# Designing a minibinder against ribosomal protein uL24

The target was large ribosomal subunit protein uL24 from Actinomycetota.

Target sequence: MPGVDVKKDDTVQVMTGKSRGHQGRVVRVLPKDGRVLVEGGAMAKKHQRATGRRSTSGQQLQQGGIIDMELYVDISNVQIVCKSCGRPTRVGHEVGSDGTKVRICRKCEAEL

Starting binder sequence: GGDDGGEEDPDSLSAREAIAMMRRITSKVMDNEAEKAMANDWFNQQADFFIMVLERDLARDPSAEMTRRLLDFFRANRGSITVDDLYRVLNQ

Modelled complex:
Amino acid sequence: MPGVDVKKDDTVQVMTGKSRGHQGRVVRVLPKDGRVLVEGGAMAKKHQRATGRRSTSGQQLQQGGIIDMELYVDISNVQIVCKSCGRPTRVGHEVGSDGTKVRICRKCEAEL
Amino acid sequence: GGDDGGEEDPDSLSAREAIAMMRRITSKVMDNEAEKAMANDWFNQQADFFIMVLERDLARDPSAEMTRRLLDFFRANRGSITVDDLYRVLNQ
């Protein structure tokens, strides 16, 4: 099962597609569908530039909306965002003293 | 016997879960044209995934009328899905 390294509550970046560059928290992993459900509300805010602007051309012309649409993204198309260096990274592994695998950022070697 | 029930798989999306998400998204965005446009694009990006989910669950329960109606809707409108039309299908 490729991509099993992604877990609920990881922050990931979408690496391909129309949502490329979006960062969000993993809400759910669907290994049999090969997908993860990524929180989409941050993407909506990221594309929004409104800061109380008003318009004379429309009654409902407000810049941007707040949307909490989750994204179903192929697991192979996301990378974990390392909390230590802040960059999306492929996952490395080290074996802990008790024989368990620990996920390691391949860029800064911090635990993910 | 003892092999009944339990056909849903927690490691995959069910049609029931997909339908609930569709209802949530459409209900949330109906009052905002920018959000509707984003949701339209999102549903068109997800269409093939939703078709797969709906086909799978319809095969398990061919009598699931909403599942069949949504499958027909997504197949007929791939590339041109709107939340207005989807909302209408969900509330018929």

All structures and binding effects described here came from computation, not from experiment.

## Helix 2 and the N-terminal loop

The first design, E35K/M38R, changed helix 2 of the binder, where E35 lay against target I66 and I67, and M38 against target A44. It was expected to bind about as well as the starting design, which remained the incumbent. K35 hydrogen-bonded to the backbone of target G64, while R38 met target M43 and hydrogen-bonded to H47. One set of contacts had apparently been traded for another of similar worth.

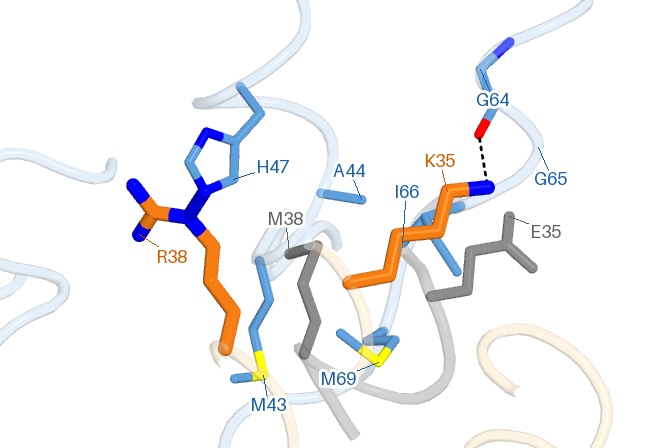
E35K/M38R is shown near target M43, A44, H47, G64 and I66, with old side chains in gray, new ones in orange and target residues in blue. Each close-up shows one of several predicted models, with close polar atoms joined by dashes; a bond that most other predictions lack is treated as absent in the text.

D9I/D11S altered the binder's N-terminal loop. D9 formed a salt bridge with target K32, and D11 rested on target P31 and K32, sharing a backbone hydrogen bond with the latter. The pair was expected to make a weaker binder. No reliable bound structure emerged, so the loss of negative charge beside the lysine was only a plausible explanation.

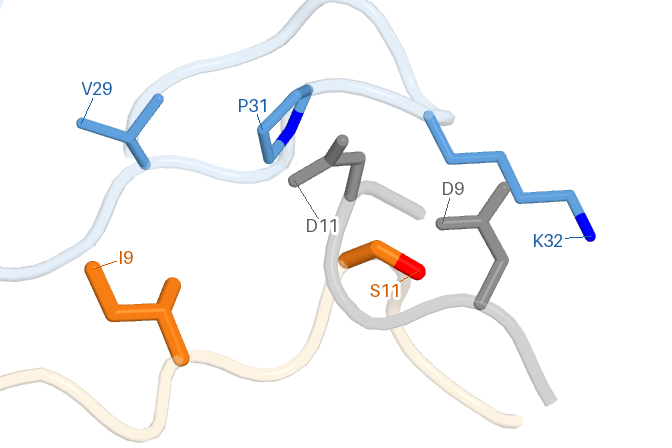
D9I/D11S is shown beside target V29, P31 and K32.

D11E/E17Q lengthened the same loop aspartate and neutralized E17 in helix 1, the salt-bridge partner of target R28. Predicted binding was essentially unchanged, and the incumbent stayed. E11 kept the aspartate's contacts, Q17 only grazed target R28, and binder M38 picked up target M43. The salt bridge seemed dispensable, at least in this combination.

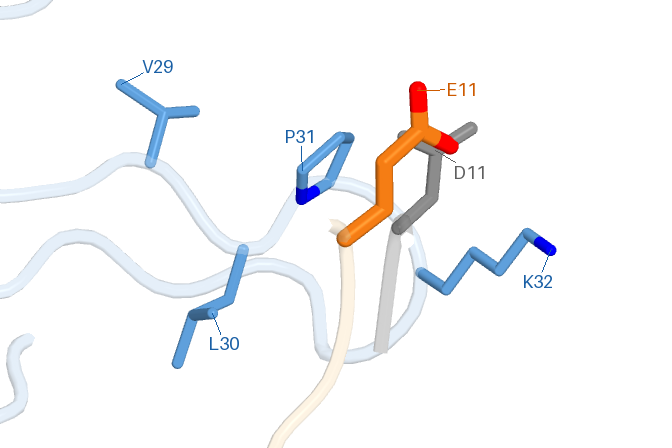
D11E is shown with target L30, P31 and K32.

D11W/A39W put tryptophans at D11, on target P31 and K32, and at A39 in helix 2, which just reached target M69. A far weaker binder was expected, and it could not be placed on the target with confidence. Either large ring might have crowded the interface, but there were no dependable contacts to confirm that.

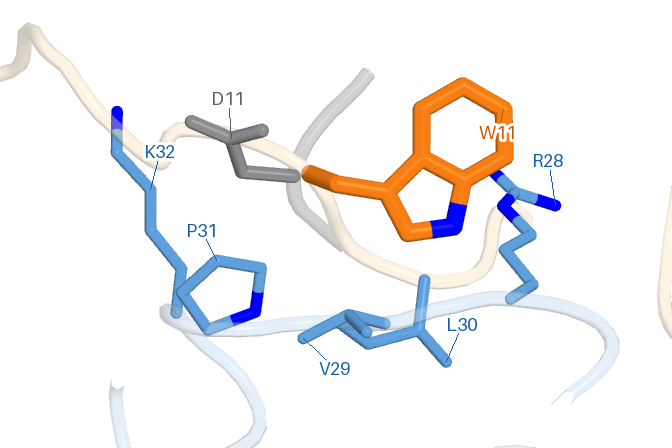
D11W is laid onto the earlier design's pose, near target R28, P31 and K32.

L13K/N32K introduced lysines into two binder loops. L13 leaned on target Y72 and hydrogen-bonded through its backbone to target D33, whereas N32 had no lasting partner. This design was expected to be a much weaker binder. Again the bound arrangement was uncertain. Putting a charge in place of a hydrophobic contact may have been costly, though N32K could have contributed.

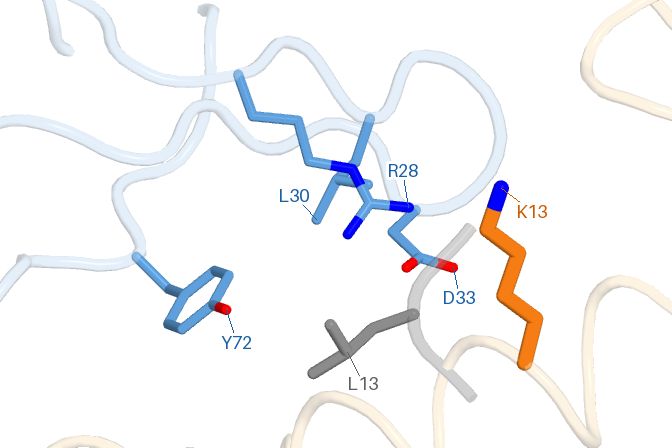
L13K is overlaid on the earlier design's pose, among target R28, L30, D33 and Y72.

## The helices facing target I67 to L71

In D31N/E35Q/W42F, loop residue D31 had no steady contact, E35 touched target I66 and I67, and W42 in helix 2 covered target M69 and E70, hydrogen-bonding to the E70 backbone. The result was expected to be a stronger binder and became the incumbent. F42 sat against target M69 and L71, Q35 retained target I67, and N31 stayed free. The smaller, wholly nonpolar ring may have suited this hydrophobic patch well enough to offset the lost hydrogen bond. The other replacements also removed negative charge, so the credit could not be assigned.

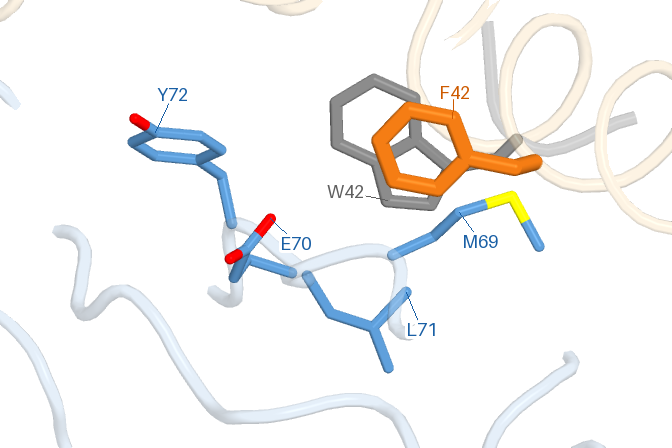
W42F is shown against target M69, E70, L71 and Y72.

R24E/A39F reversed the charge of R24 in helix 1, which paired with target E70, and enlarged A39 at the edge of target M69. It was expected to bind more weakly than the new incumbent. F39 reached target I67 and M69, but E24 lost touch with the target. The broken salt bridge may have outweighed the added packing, or the ring may have fitted poorly.

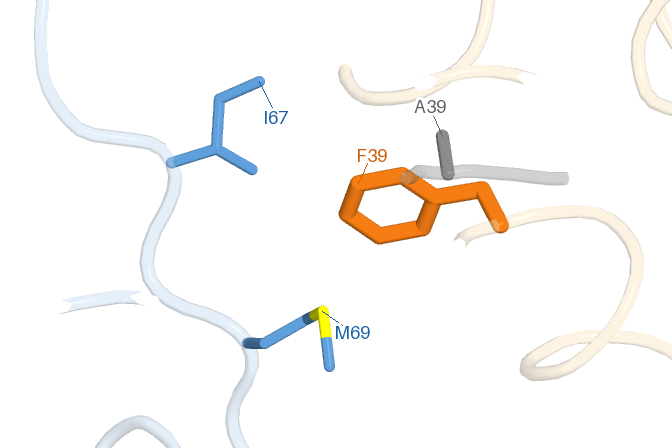
A39F is shown next to target I67 and M69.

D3E/Q45M changed D3, a loop residue without a target partner, and Q45 in helix 2, which brushed target K18, S19 and L71. No real difference in binding was expected, and neither replacement was kept. E3 remained free, M45 lay along target K18, and binder R24 gained a hydrogen bond to the backbone of target D68. These additions seemed to bring little net benefit.

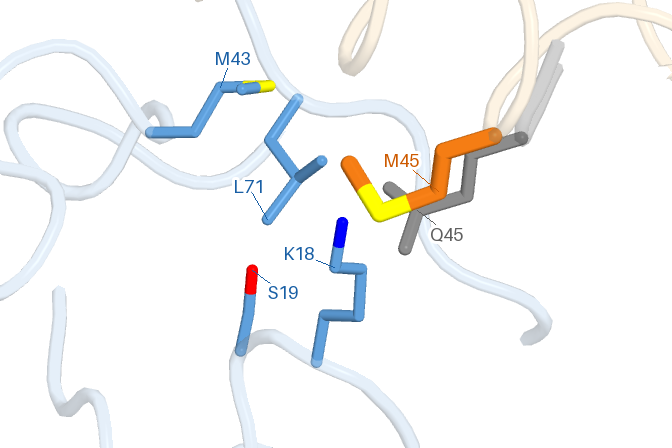
Q45M is shown with target K18, S19, M43 and L71.

R24K/A39M returned to the arginine paired with target E70 and the alanine near target M69, this time preserving the positive charge. The expectation was a weaker binder. M39 contacted target M43, I67 and M69, and binder Q45 settled on target K18, yet K24 did not hold the salt bridge. Both designs at these two positions had lost that bridge while enlarging residue 39, so either change could have been responsible.

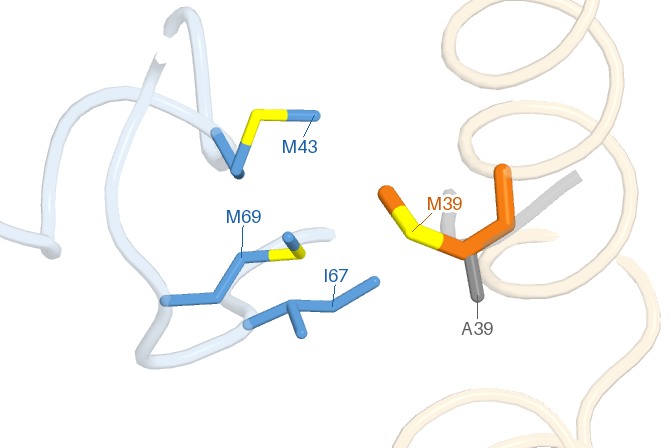
A39M is shown among target M43, I67 and M69.

## Around target D33 and Y72

S12R/L13A replaced neighbors in the N-terminal loop. Their backbones hydrogen-bonded to target R28 and D33 respectively, and L13 also touched target Y72. Expected to be a stronger binder, this design took over as incumbent. Both hydrogen bonds survived, A13 still reached the tyrosine, and R12 lay across target K32 and D33, where its charge may have complemented the aspartate. Helix 2 gained packing on target K18 and L71, although binder D41 lost a salt bridge to K18, so the benefit need not have been local.

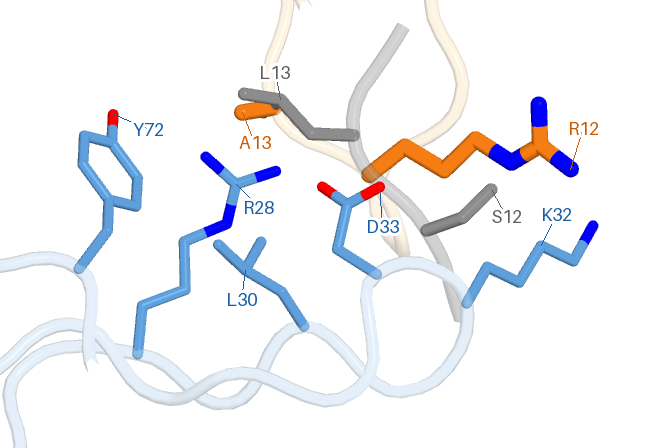
S12R/L13A is shown with target R28, K32, D33 and Y72.

R12S/A13V/K28V removed that arginine from target K32 and D33, enlarged A13 beside target Y72, and replaced K28, a helix 1 residue with no stable contact. It was expected to be a far weaker binder. S12 kept only its backbone hydrogen bond, V13 added target L30, V28 found no partner, and binder M52 met target D33. Losing the arginine's contacts was a reasonable suspect, although valine's low helix propensity could also have mattered at position 28.

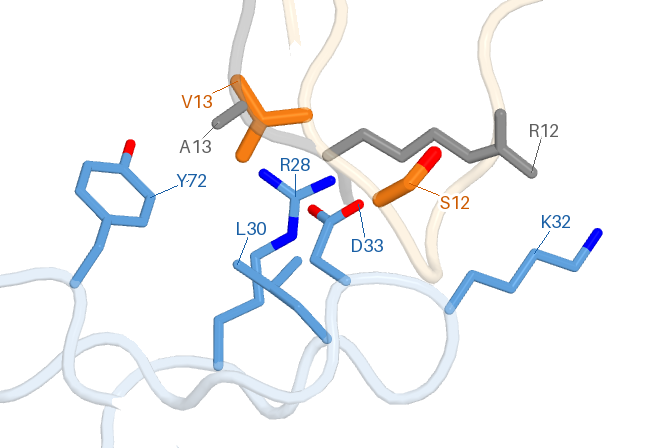
R12S/A13V is shown near target R28, L30, K32, D33 and Y72.

A18I/A34E replaced one alanine in each of helices 1 and 2, neither in regular contact with the target. A stronger binder was expected, and both replacements were carried forward. I18 now touched target Y72 and E34 skimmed target H47, while binder R12 came off target K32. Extra hydrophobic cover for the tyrosine was an attractive explanation, though A18I was never tested alone.

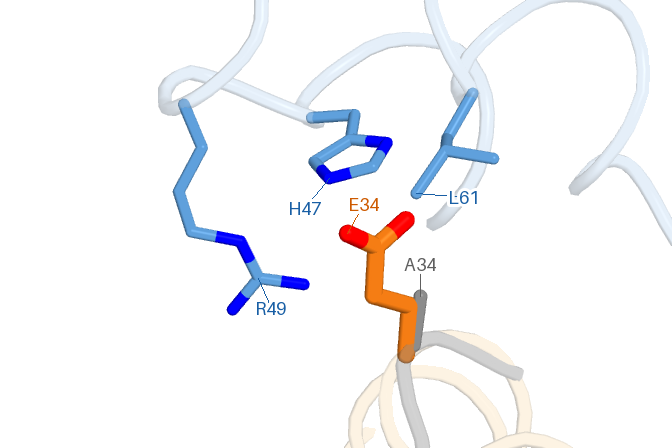
A34E is shown near target H47, R49 and L61, with the old binder laid onto the new pose.

I25M/F49W changed I25 in helix 1, which rested on target M69, and F49 in helix 2, which lay against target D33, R35 and Y72. This was expected to give a much weaker binder. Both new side chains kept those partners, but the binder moved. It gained contacts with target K32 and R35, while binder A13, V29 and F42 parted from target Y72, I67 and E70 respectively. Perhaps the larger ring could fit only by displacing the rest of the interface, though the flexible methionine might have shared the blame.

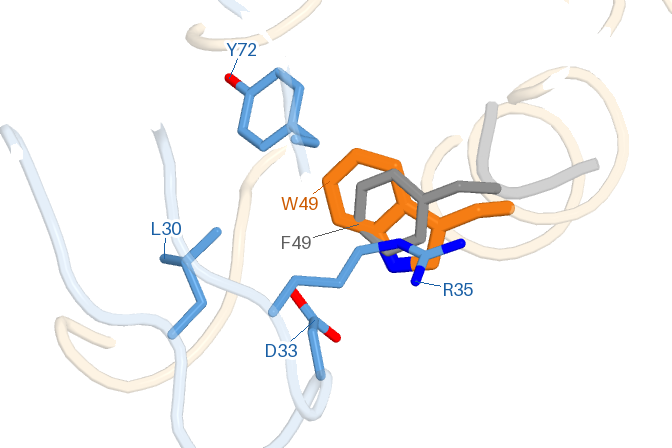
F49W is shown against target L30, D33, R35 and Y72.

E34L/R56I made two helix 2 positions hydrophobic: E34, at the fringe of target H47, and R56, which formed a salt bridge with target D33. The design was expected to be a weaker binder. Neither new residue engaged the target, although binder R24 regained its bridge to target E70. Since E34 had made so little contact, the missing charge pair at position 56 was the likelier cause.

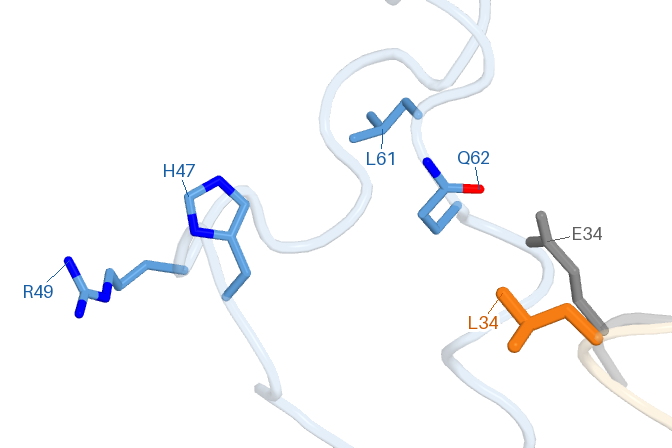
E34L is shown near target H47, R49, L61 and Q62.

## Along helix 1

I18W/M21Y placed aromatic rings at two positions that both touched target Y72. A far weaker binder was expected. W18 contacted target L30 and Y72, and Y21 hydrogen-bonded to the backbone of target E70 and Y72. However, the binder shifted, and despite new contacts with target K18 and K32, its F42 left target M69 and E70 and its A13 left the tyrosine. As with I25M/F49W, bulk in this region appeared to cost established packing.

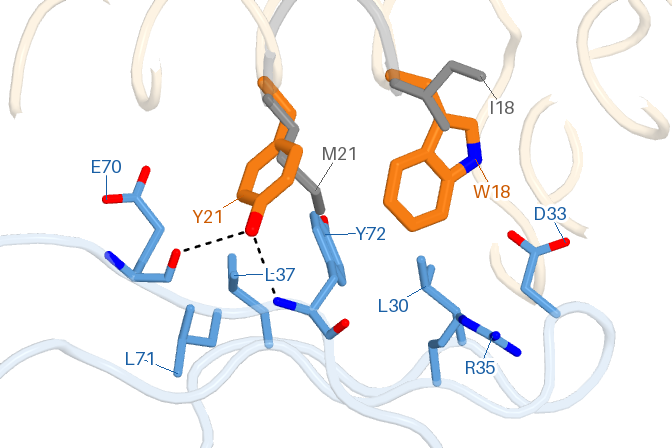
I18W/M21Y is shown around target L30, E70 and Y72, with the old binder laid onto the new pose.

A13V/K28F revisited A13, which touched target D33 and Y72, and the unengaged K28. It was expected to be a stronger binder and replaced the incumbent. V13 kept the alanine's contacts, while F28 nestled among target M43, A44, K45, G65, I66 and I67. The pose shifted here too: binder M21 left target Y72, binder V29 and Q35 left target I67, and Q35 met target M43. The ring probably helped by covering a largely nonpolar patch that V28 had not reached. A13V had also appeared in a much weaker design, but alongside R12S and K28V, so its own effect remained unresolved.

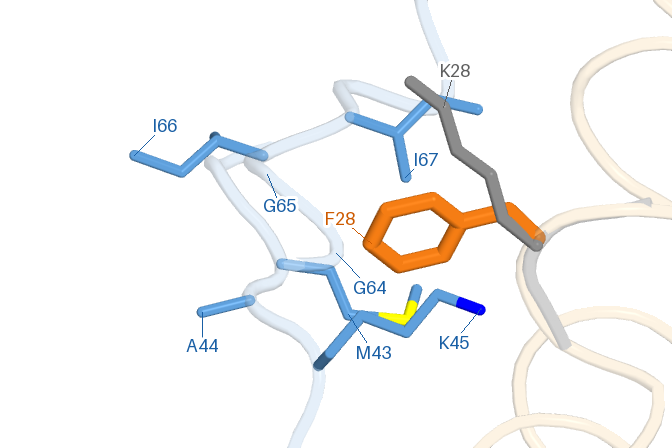
K28F is shown among target M43, A44, K45, G65, I66 and I67, with the old binder laid onto the new pose.

## The interface as a whole

That design was the best overall, with a confidently modelled interface, and was expected to be a far stronger binder than the start. It carried S12R/L13V/A18I/K28F/D31N/A34E/E35Q/W42F.

Final binder sequence: GGDDGGEEDPDRVSAREIIAMMRRITSFVMNNEEQKAMANDFFNQQADFFIMVLERDLARDPSAEMTRRLLDFFRANRGSITVDDLYRVLNQ

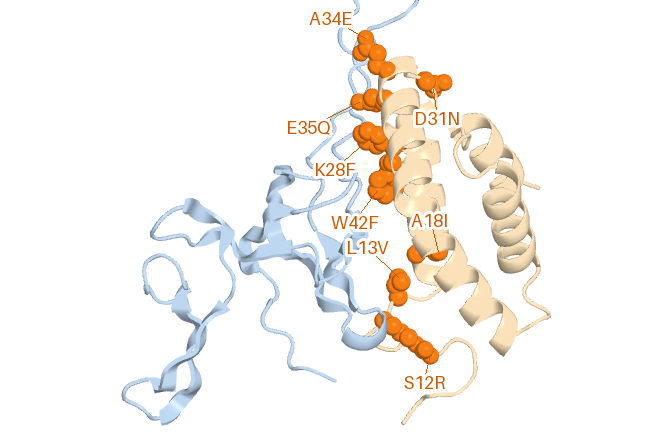
The final complex is shown with the target in pale blue, the binder in pale orange and side chains that differ from the start as orange spheres.

The predictions favored a binder whose loop, from D9 to V13, made backbone hydrogen bonds to target R28, K32 and D33. They appeared to prefer acidic residues at binder positions 9 and 11, arginines at 12 and 56, and a small nonpolar residue at 13. On the helices they favored hydrophobic side chains of matched size: binder I18, F49 and F50 around target Y72, binder I25 and F42 along target I67 to L71, and binder F28 across the target's M43 and I66 loop segments. Glutamines at binder positions 35, 45 and 46 added hydrogen bonds.

Because replacements came in groups, the warnings were tentative. The predictions disfavored designs with tryptophan at binder position 11, lysine at 13, large residues at 39, bulkier rings around target Y72, or loss of the arginines at 12, 24 and 56. Added bulk fared best where it reached a nonpolar patch from a previously unengaged position, and worst where the binder already sat close against the target.